Designing a nanobody against a KANL3/Tex30 hydrolase-like domain

How can one small protein satisfy a surface that mixes positive charge with greasy patches? Arginine and lysine need polar partners, nonpolar side chains need close packing, and burying a charge without a partner is costly. This is the problem posed by our target, the KANL3/Tex30 alpha/beta hydrolase-like domain-containing protein from a Dehalococcoidia bacterium. All structures and binding outcomes here are computed rather than measured.

Target sequence, possibly one domain of the protein: MFLKPTVSRAEGLVIGGKSMGGRIASMVAEEAGVAGVVCFGYPFHPPGKPDRLRTAHLEPIRTPVLILQGERDPFGRREEVAGYGLSEQVRLHWLVDGDHGLKPRKASGRTEAENLAEAVGEAARFVFEVTGG

Starting nanobody: QVQLQESGGGLVQAGGSLRLSCAASGRTSSISEMGWYRQAPGKERELVATILLIGVTEYADSVRGRFTIARDNAKNTVYLQMNSLNPEDTAVYYCNADDSFYDPYNPEFYWGQGTQVTVSS

Co-folded model of the target and the binder:
């Protein structure tokens, strides 16, 4: 007698990744039944191609998604993303002057370490919220 | 360079089905994502479905559950199975391929010539 693999109901699990990895996590989230998704630097569109949006699955998504995004990210800048029709379950947290790696320019008055620490803190808070602490 | 050739369009009655094909040729090893867009008269081109090389898919909300995208990596061909068609699906359907996954800052994008799909009532 084999133990049948349980179809994972990953209700206490948060998945995620950076860039494409985060996008892939968000694309499989509902089928996998996860509690939430965290993406560092979501690639909303290829740089220079703002009409090539990768948001179709995020419009109806019911799984909580946290996107930690640099304000200057060429894959989706703050002013661009404000106009997207994302589900209420998608939460954007903006890192001041950050690029795709959340790295700010020197003139911003922020450091990469500060942006990363802020992003990690927000991710931890989100994970606590969606998994029931 | 990559060339994309669509086929399978045509006229179909509402409720019917069609299967579109898009064969890629040329330097296809760099393609990481292929998909279908459509453009109805007087409207902007819109995403229909995409499929990554690894098989993960994305669908426009308006076609979810009715359309299925699939990829045959050995033939460098992507298919769009369109079921339960309605008149709002009438459009020119364009195959698309890109390598933005491998070079996200300098992507190359390729488009087919388009194939007409007309759904009559």
């Amino acid at each position: 007698m084999f133990l049948k693999p349980t179809v994972s109901r990953a209700e206490g699990l948060v998945i995620g990744g950076k860039s494409m990895g985060g996008r892939i996590a968000s694309m499989v989230a509902e089928e996998a039944g996860v509690a939430g998704v965290v993406c560092f630097g979501y690639p909303f569109h290829p740089p220079g191609k703002p009409d090539r949006l990768r948001t179709a699955h995020l419009e109806p998504i019911r799984t909580p998604v946290l996107i930690l995004q640099g304000e200057r990210d060429p894959f989706g800048r703050r002013e661009e993303v404000a106009g997207y029709g994302l589900s209420e379950q998608v939460r954007l947290h903006w890192l001041v002057d950050g690029d795709h790696g959340l790295k700010p320019r020197k003139a911003s008055g922020r450091t990469e370490a500060e942006n990363l620490a802020e992003a990690v803190g927000e991710a931890a808070r989100f994970v606590f919220e969606v998994t029931g602490g | 360079q990559v060339q994309l050739q669509e086929s399978g369009g045509g006229l179909v009655q509402a409720g019917g089905s069609l299967r579109l094909s898009c064969a890629a040729s040329g330097r296809t090893s760099s393609i990481s994502e292929m998909g279908w867009y459509r453009q109805a008269p007087g409207k902007e081109r819109e995403l229909v479905a995409t499929i990554l090389l690894i098989g993960v898919t994305e669908y426009a909300d308006s076609v979810r559950g009715r359309f299925t995208i699939a990829r045959d990596n050995a033939k460098n061909t992507v298919y769009l199975q369109m079921n339960s068609l309605n008149p709002e699906d009438t459009a020119v359907y364009y195959c698309n391929a890109d390598d933005s996954f491998y070079d996200p800052y300098n992507p190359e994008f390729y488009w087919g010539q388009g194939t007409q799909v007309t759904v009559s009532s």

Numbering runs sequentially along each chain rather than following an antibody scheme. At the start, the binder's CDR2 loop covers the target's helical residues I24, M27, V28 and H57, while CDR3 reaches the target's M20, P46, K49, R52, R54 and F75. Each step mutates the template, meaning the best design so far, and mutated positions always belong to the binder.

Step 1. With E to R at position 58 in CDR2 and P to A at position 104 in CDR3, does the binder become less sticky? Prediction: yes, far less. The model cannot place this variant with confidence. Binder E58 had formed a salt bridge with target R23 and hydrogen bonds to target A56 and H57, while binder P104 rested on target F75. Putting a positive charge near R23 plausibly causes repulsion, though the smaller alanine may share the blame. The template stays.

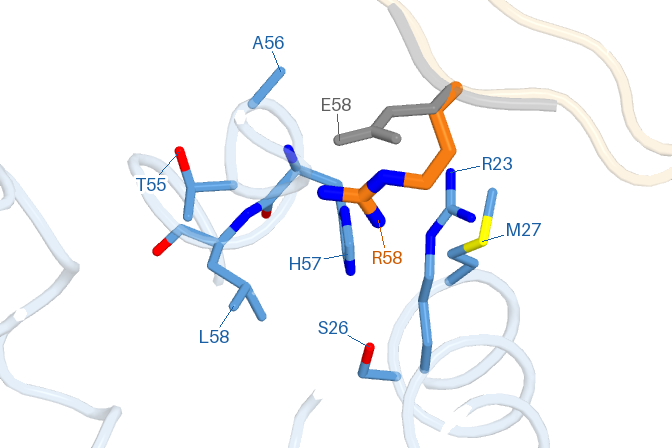
E to R at position 58, laid onto the earlier pose near target R23, A56 and H57, with the old side chain gray, the new one orange and target residues blue. In every panel, a dashed line is a polar contact in that particular model; a bond that most other predictions lack is treated as absent in the text.

Step 2. Up, down or flat: binding after V to F at position 56, T to Y at position 57 and Y to W at position 105? Prediction: about flat. In CDR3, the tryptophan extends the tyrosine's contact with target F75 to P47, P74 and H100. In CDR2, the new tyrosine hydrogen bonds to target E31, and the phenylalanine trades target M27 for I24, which binder I54 stops touching. Gains and losses may cancel, and nothing is carried forward.

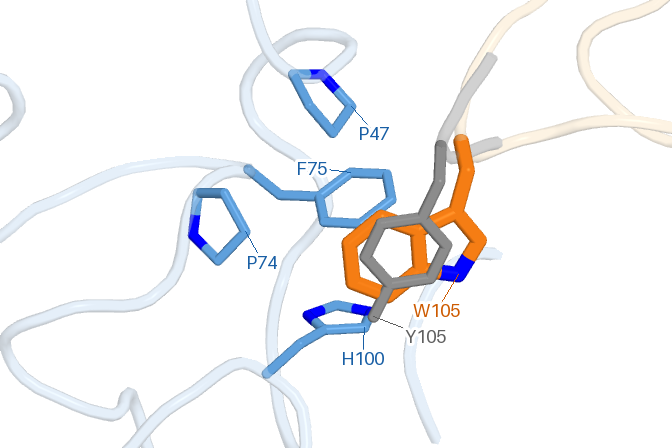
Y to W at position 105, with target P47, P74, F75 and H100.

Step 3. Suppose we introduce E to D at position 58 alone. What happens to binding? Prediction: it increases. The shorter acid gives up the salt bridge with target R23 and the contacts with target R54 and A56. It concentrates on target H57, packing against it and hydrogen bonding to both backbone and side chain, while binder L52 gains contact with target M27. A snug fit beside the histidine seems to be worth more than a longer reach. D58 enters the template.

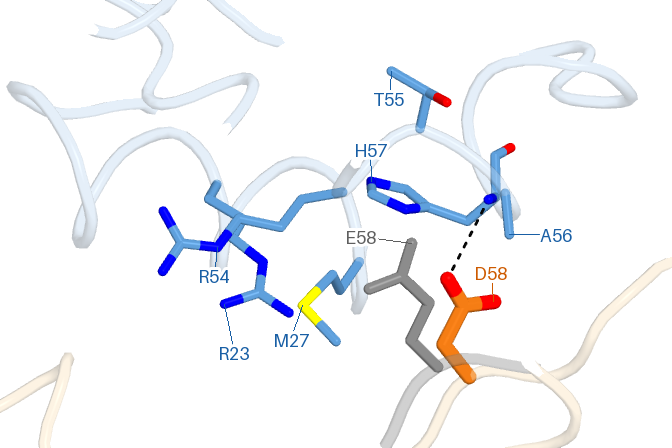
E to D at position 58, with target R23, A56 and H57.

Step 4. Do D to E at position 58 and S to D at position 100 make the binder less sticky? Prediction: yes. The glutamate recovers target R23, and in CDR3 the aspartate turns a hydrogen bond with target R54 into a salt bridge. Binder D98 also pairs with target R52 and R54. However, binder F101 leaves target M20, and binder W111 leaves target R52. The added ion pairs apparently fail to repay the lost packing and the reversal of step 3. The template is unchanged.

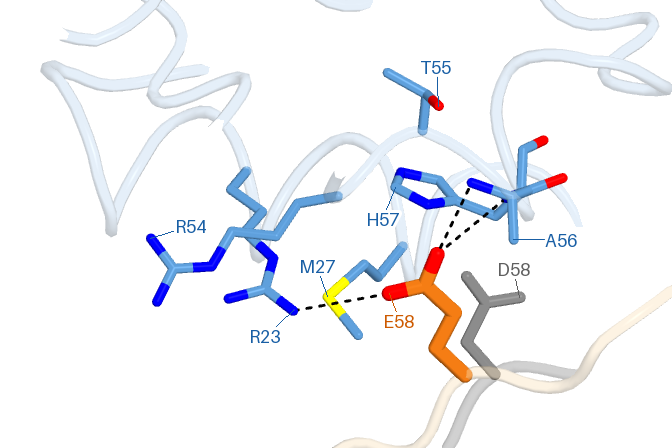
D to E at position 58, with target R23, R54, A56 and H57.

Step 5. Is binding up, down or flat after Y to W at position 105 and F to E at position 109, both in CDR3? Prediction: up. The larger ring adds target P47 and P74 to its contacts with F75 and H100. The phenylalanine had only packed against target P46, K49 and R52, whereas the glutamate forms salt bridges with the latter two. Binder Y37, N96 and D98 also gain polar bonds to target R52, although binder S100 releases target R54. Both substitutions look chemically well matched, but neither is tested alone. Both join the template.

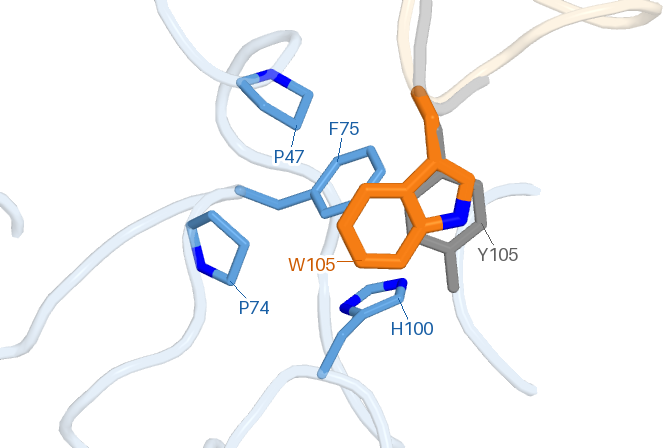
Y to W at position 105, beside target P47, P74, F75 and H100.

Step 6. What happens to binding with V to Y at position 56, D to H at position 58, W to G at position 105 and P to Q at position 107? Prediction: it falls sharply, and no reliable pose emerges. The valine had covered target M27 and V28, the aspartate held target H57, the tryptophan lay against target F75 and its neighbours, and the proline met target P46 and K49. Disturbing both loops at once probably removes too much support, and we keep the template.

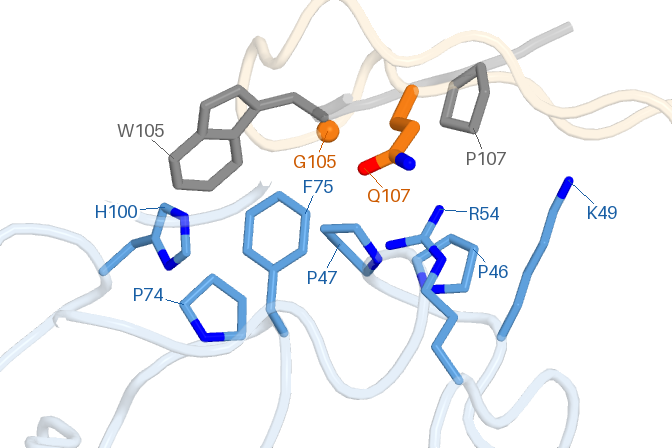
P to Q at position 107 and W to G at position 105, with target P46, P47, K49 and F75.

Step 7. Is the binder less sticky with I to P at position 54, T to S at position 57, Y to T at position 59 and W to S at position 105? Prediction: yes, much less. The proline loses the isoleucine's hold on target I24, and binder V56 shifts from target V28 to I24. Serine in place of tryptophan only grazes target P47. Positions 57 and 59 make little contact before or after, so lost nonpolar packing is the likelier cause. The variant is dropped.

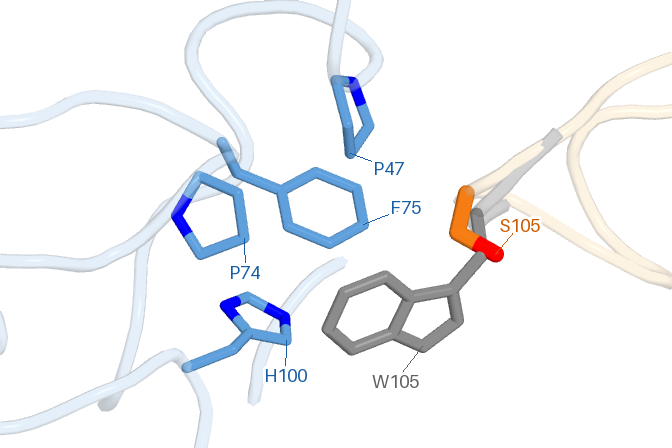
W to S at position 105, with target P47, P74, F75 and H100.

Step 8. Up, down or flat after T to P at position 57, D to E at position 58 and F to G at position 101? Prediction: down. Position 57 still only brushes target M27. The glutamate again reaches target R23, and binder E33, D98 and S100 gain polar contacts with target R54. Glycine, however, cannot replace the phenylalanine's packing on target M20 and I24. As in step 4, extra salt bridges seem not to compensate, and the template stands.

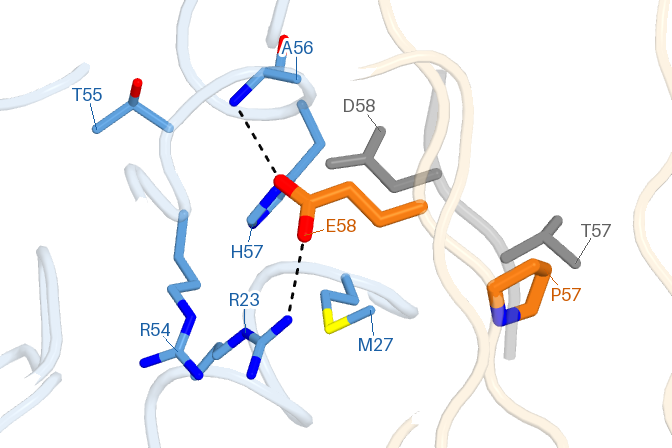
D to E at position 58 and T to P at position 57, with target R23, M27, A56 and H57.

Step 9. Now take Y to D at position 59, S to G at position 100 and P to Y at position 104. How does binding respond? Prediction: it decreases greatly. The tyrosine packs on target F75 as the proline did, positions 59 and 100 remain marginal contacts, and binder R45 gains a salt bridge with target D51. These contacts do not explain the drop. None of the mutations is kept.

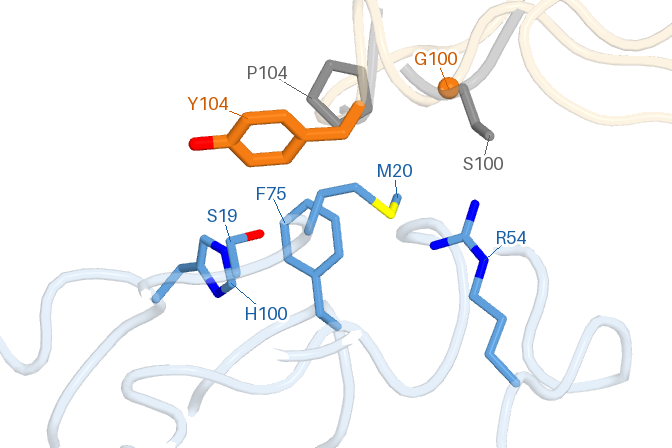
P to Y at position 104 and S to G at position 100, with target S19, M20, R54 and F75.

Step 10. Does the binder lose stickiness with L to I at position 52, D to Y at position 58, D to Y at position 98 and F to Y at position 101? Prediction: yes, a great deal, and it docks differently. The isoleucine keeps target I24 but loses M27. Binder Y58 packs without the hydrogen bonds to target H57, binder Y98 abandons the salt bridge with target R52 for M20 and R54, and binder Y101 finds no stable partner. The two aspartates may have helped fix the orientation. The template remains.

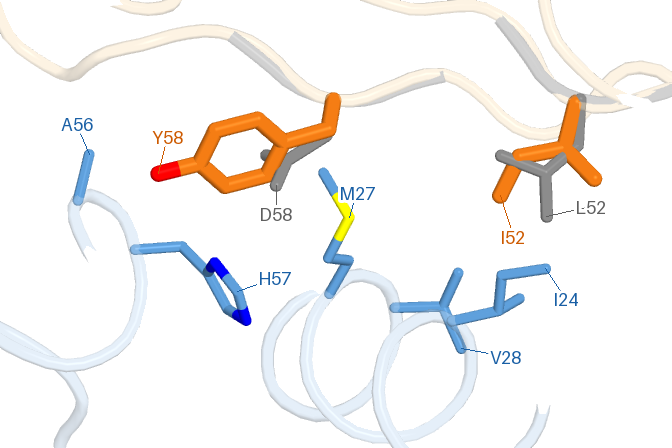
D to Y at position 58 and L to I at position 52, with the old binder laid onto the new pose near target I24, M27 and H57.

Step 11. Which way does binding go after L to N at position 53, P to E at position 104 and P to S at position 107? Prediction: up. The glutamate preserves the proline's packing on target F75, adds M20 and hydrogen bonds to target S19, so both its carbon chain and its polar tip find a use. Binder S100 regains target R54. The serine loosens contact with target P46 and K49, and position 53 stays off the interface. Binder E104 is a plausible contributor, but it is not isolated. All three mutations enter the template.

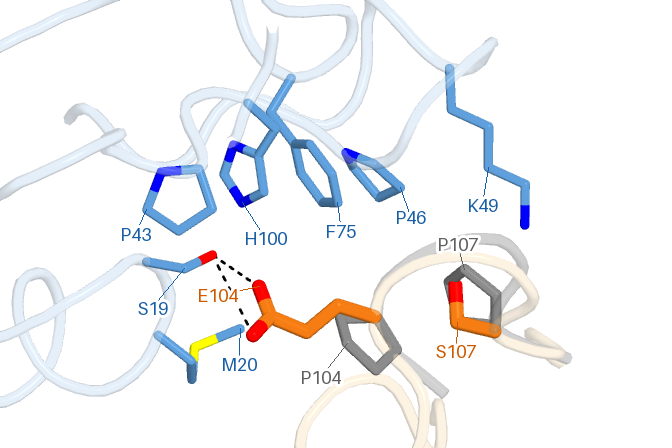
P to E at position 104 and P to S at position 107, with target S19, M20, P46, K49 and F75.

Step 12. Suppose we make D to E at position 58 and S to E at position 100. What becomes of binding? Prediction: it drops steeply. Binder E58 pairs with target R23 but loses the bonds to target H57. Binder E100 packs on target M20 and replaces the serine's hydrogen bond to target R54 with a salt bridge. Losing the histidine may matter, or the longer acids may fit poorly. We keep the template.

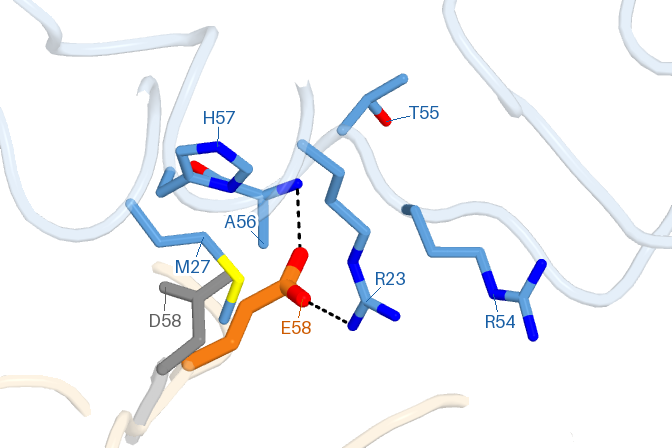
D to E at position 58, near target R23, A56 and H57.

Step 13. With D to N at position 58 and S to E at position 107, is the binder less sticky? Prediction: yes. Asparagine is about the size of aspartate but neutral, and it hardly touches target H57. The glutamate, unlike the serine, forms salt bridges with target R52 and R54, while binder Y37 loses packing on target R52 and binder S100 its bond to target R54. Charge as well as length may therefore matter at position 58. Neither mutation is retained.

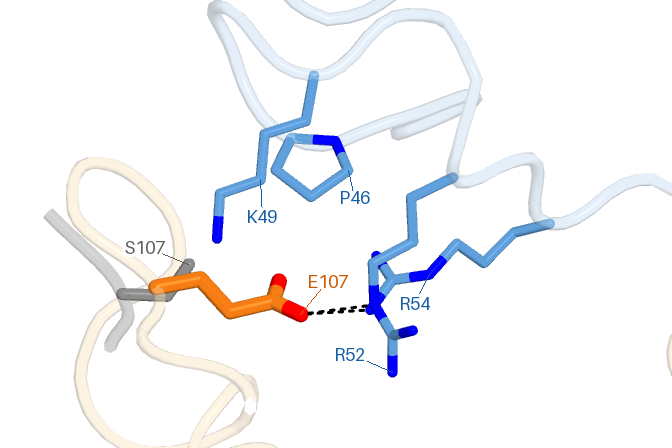
S to E at position 107, with target P46, K49, R52 and R54.

Step 14. Up, down or flat: binding after L to N at position 52, F to G at position 101 and S to G at position 107? Prediction: far down, with no trustworthy pose. The leucine had packed on target I24 and M27, and the phenylalanine on target M20 and I24, while the serine made little contact. A polar amide and a glycine probably cover this greasy patch poorly, and the added glycines may loosen CDR3. The template holds.

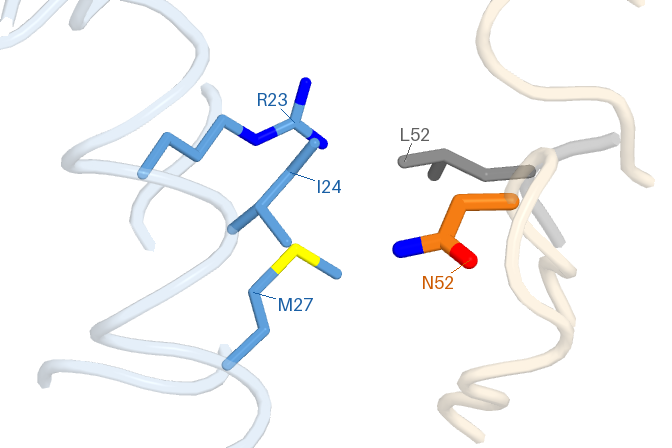
L to N at position 52, with target R23, I24 and M27.

Step 15. What happens to binding with S to N at position 100, F to L at position 101, N to S at position 106 and E to K at position 108? Prediction: it increases. The asparagine keeps the serine's hydrogen bond to target R54. The leucine touches target M20 and I24 more lightly than the phenylalanine did, position 106 stays clear of the target, and the lysine merely brushes target K49. The contacts offer no clear reason for the gain. All four mutations are kept.

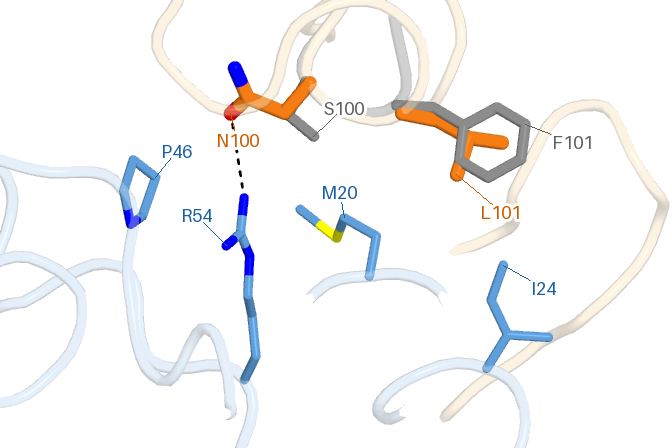
S to N at position 100 and F to L at position 101, with target M20, I24, P46 and R54.

The step 15 design is the best overall, combining the mutations of steps 3, 5, 11 and 15. Its modelled interface is confident, and it is predicted to bind far better than the start.

Final nanobody: QVQLQESGGGLVQAGGSLRLSCAASGRTSSISEMGWYRQAPGKERELVATILNIGVTDYADSVRGRFTIARDNAKNTVYLQMNSLNPEDTAVYYCNADDNLYDEWSSKEYWGQGTQVTVSS

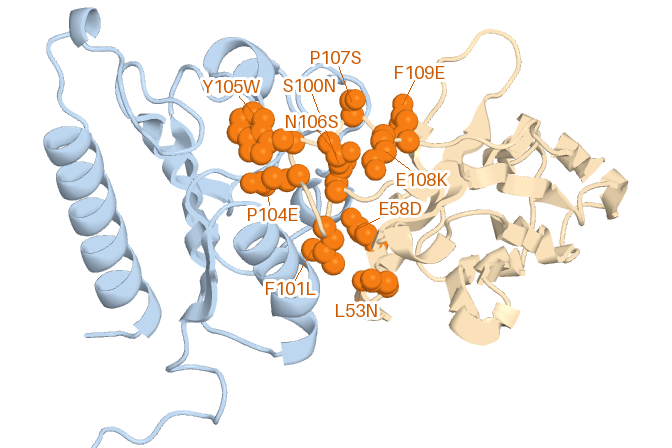
The whole final complex, with the target pale blue, the binder pale orange and side chains that differ from the start as orange spheres.

So what does this target want? At its helices, the predictions favor nonpolar binder residues L52, I54 and V56 over the target's I24, M27 and V28, with binder E33 pairing with target R23. They favor a short acid at position 58 against target H57, the only preference isolated by a single mutation.

Along CDR3, the predictions favor a large aromatic ring at position 105 against target P47, P74, F75 and H100, and a glutamate at position 104 that packs on target M20 and F75 while hydrogen bonding to target S19 and H100. Binder D98 and E109 supply acids for target R52, and E109 also serves target K49. Binder Y37, N96 and W111 complete the surroundings of that arginine, while a neutral polar residue at position 100 meets target R54.

The predictions disfavor variants that replace the aspartate at position 58, shrink position 105, put glycine at position 101 or strip away the nonpolar contacts of CDR2, although most of that evidence comes from combined mutations. They also caution against adding acids simply because the site is positive: variants with an acid at position 100 or 107 gain salt bridges, yet, paired with changes at position 58, are predicted to bind worse.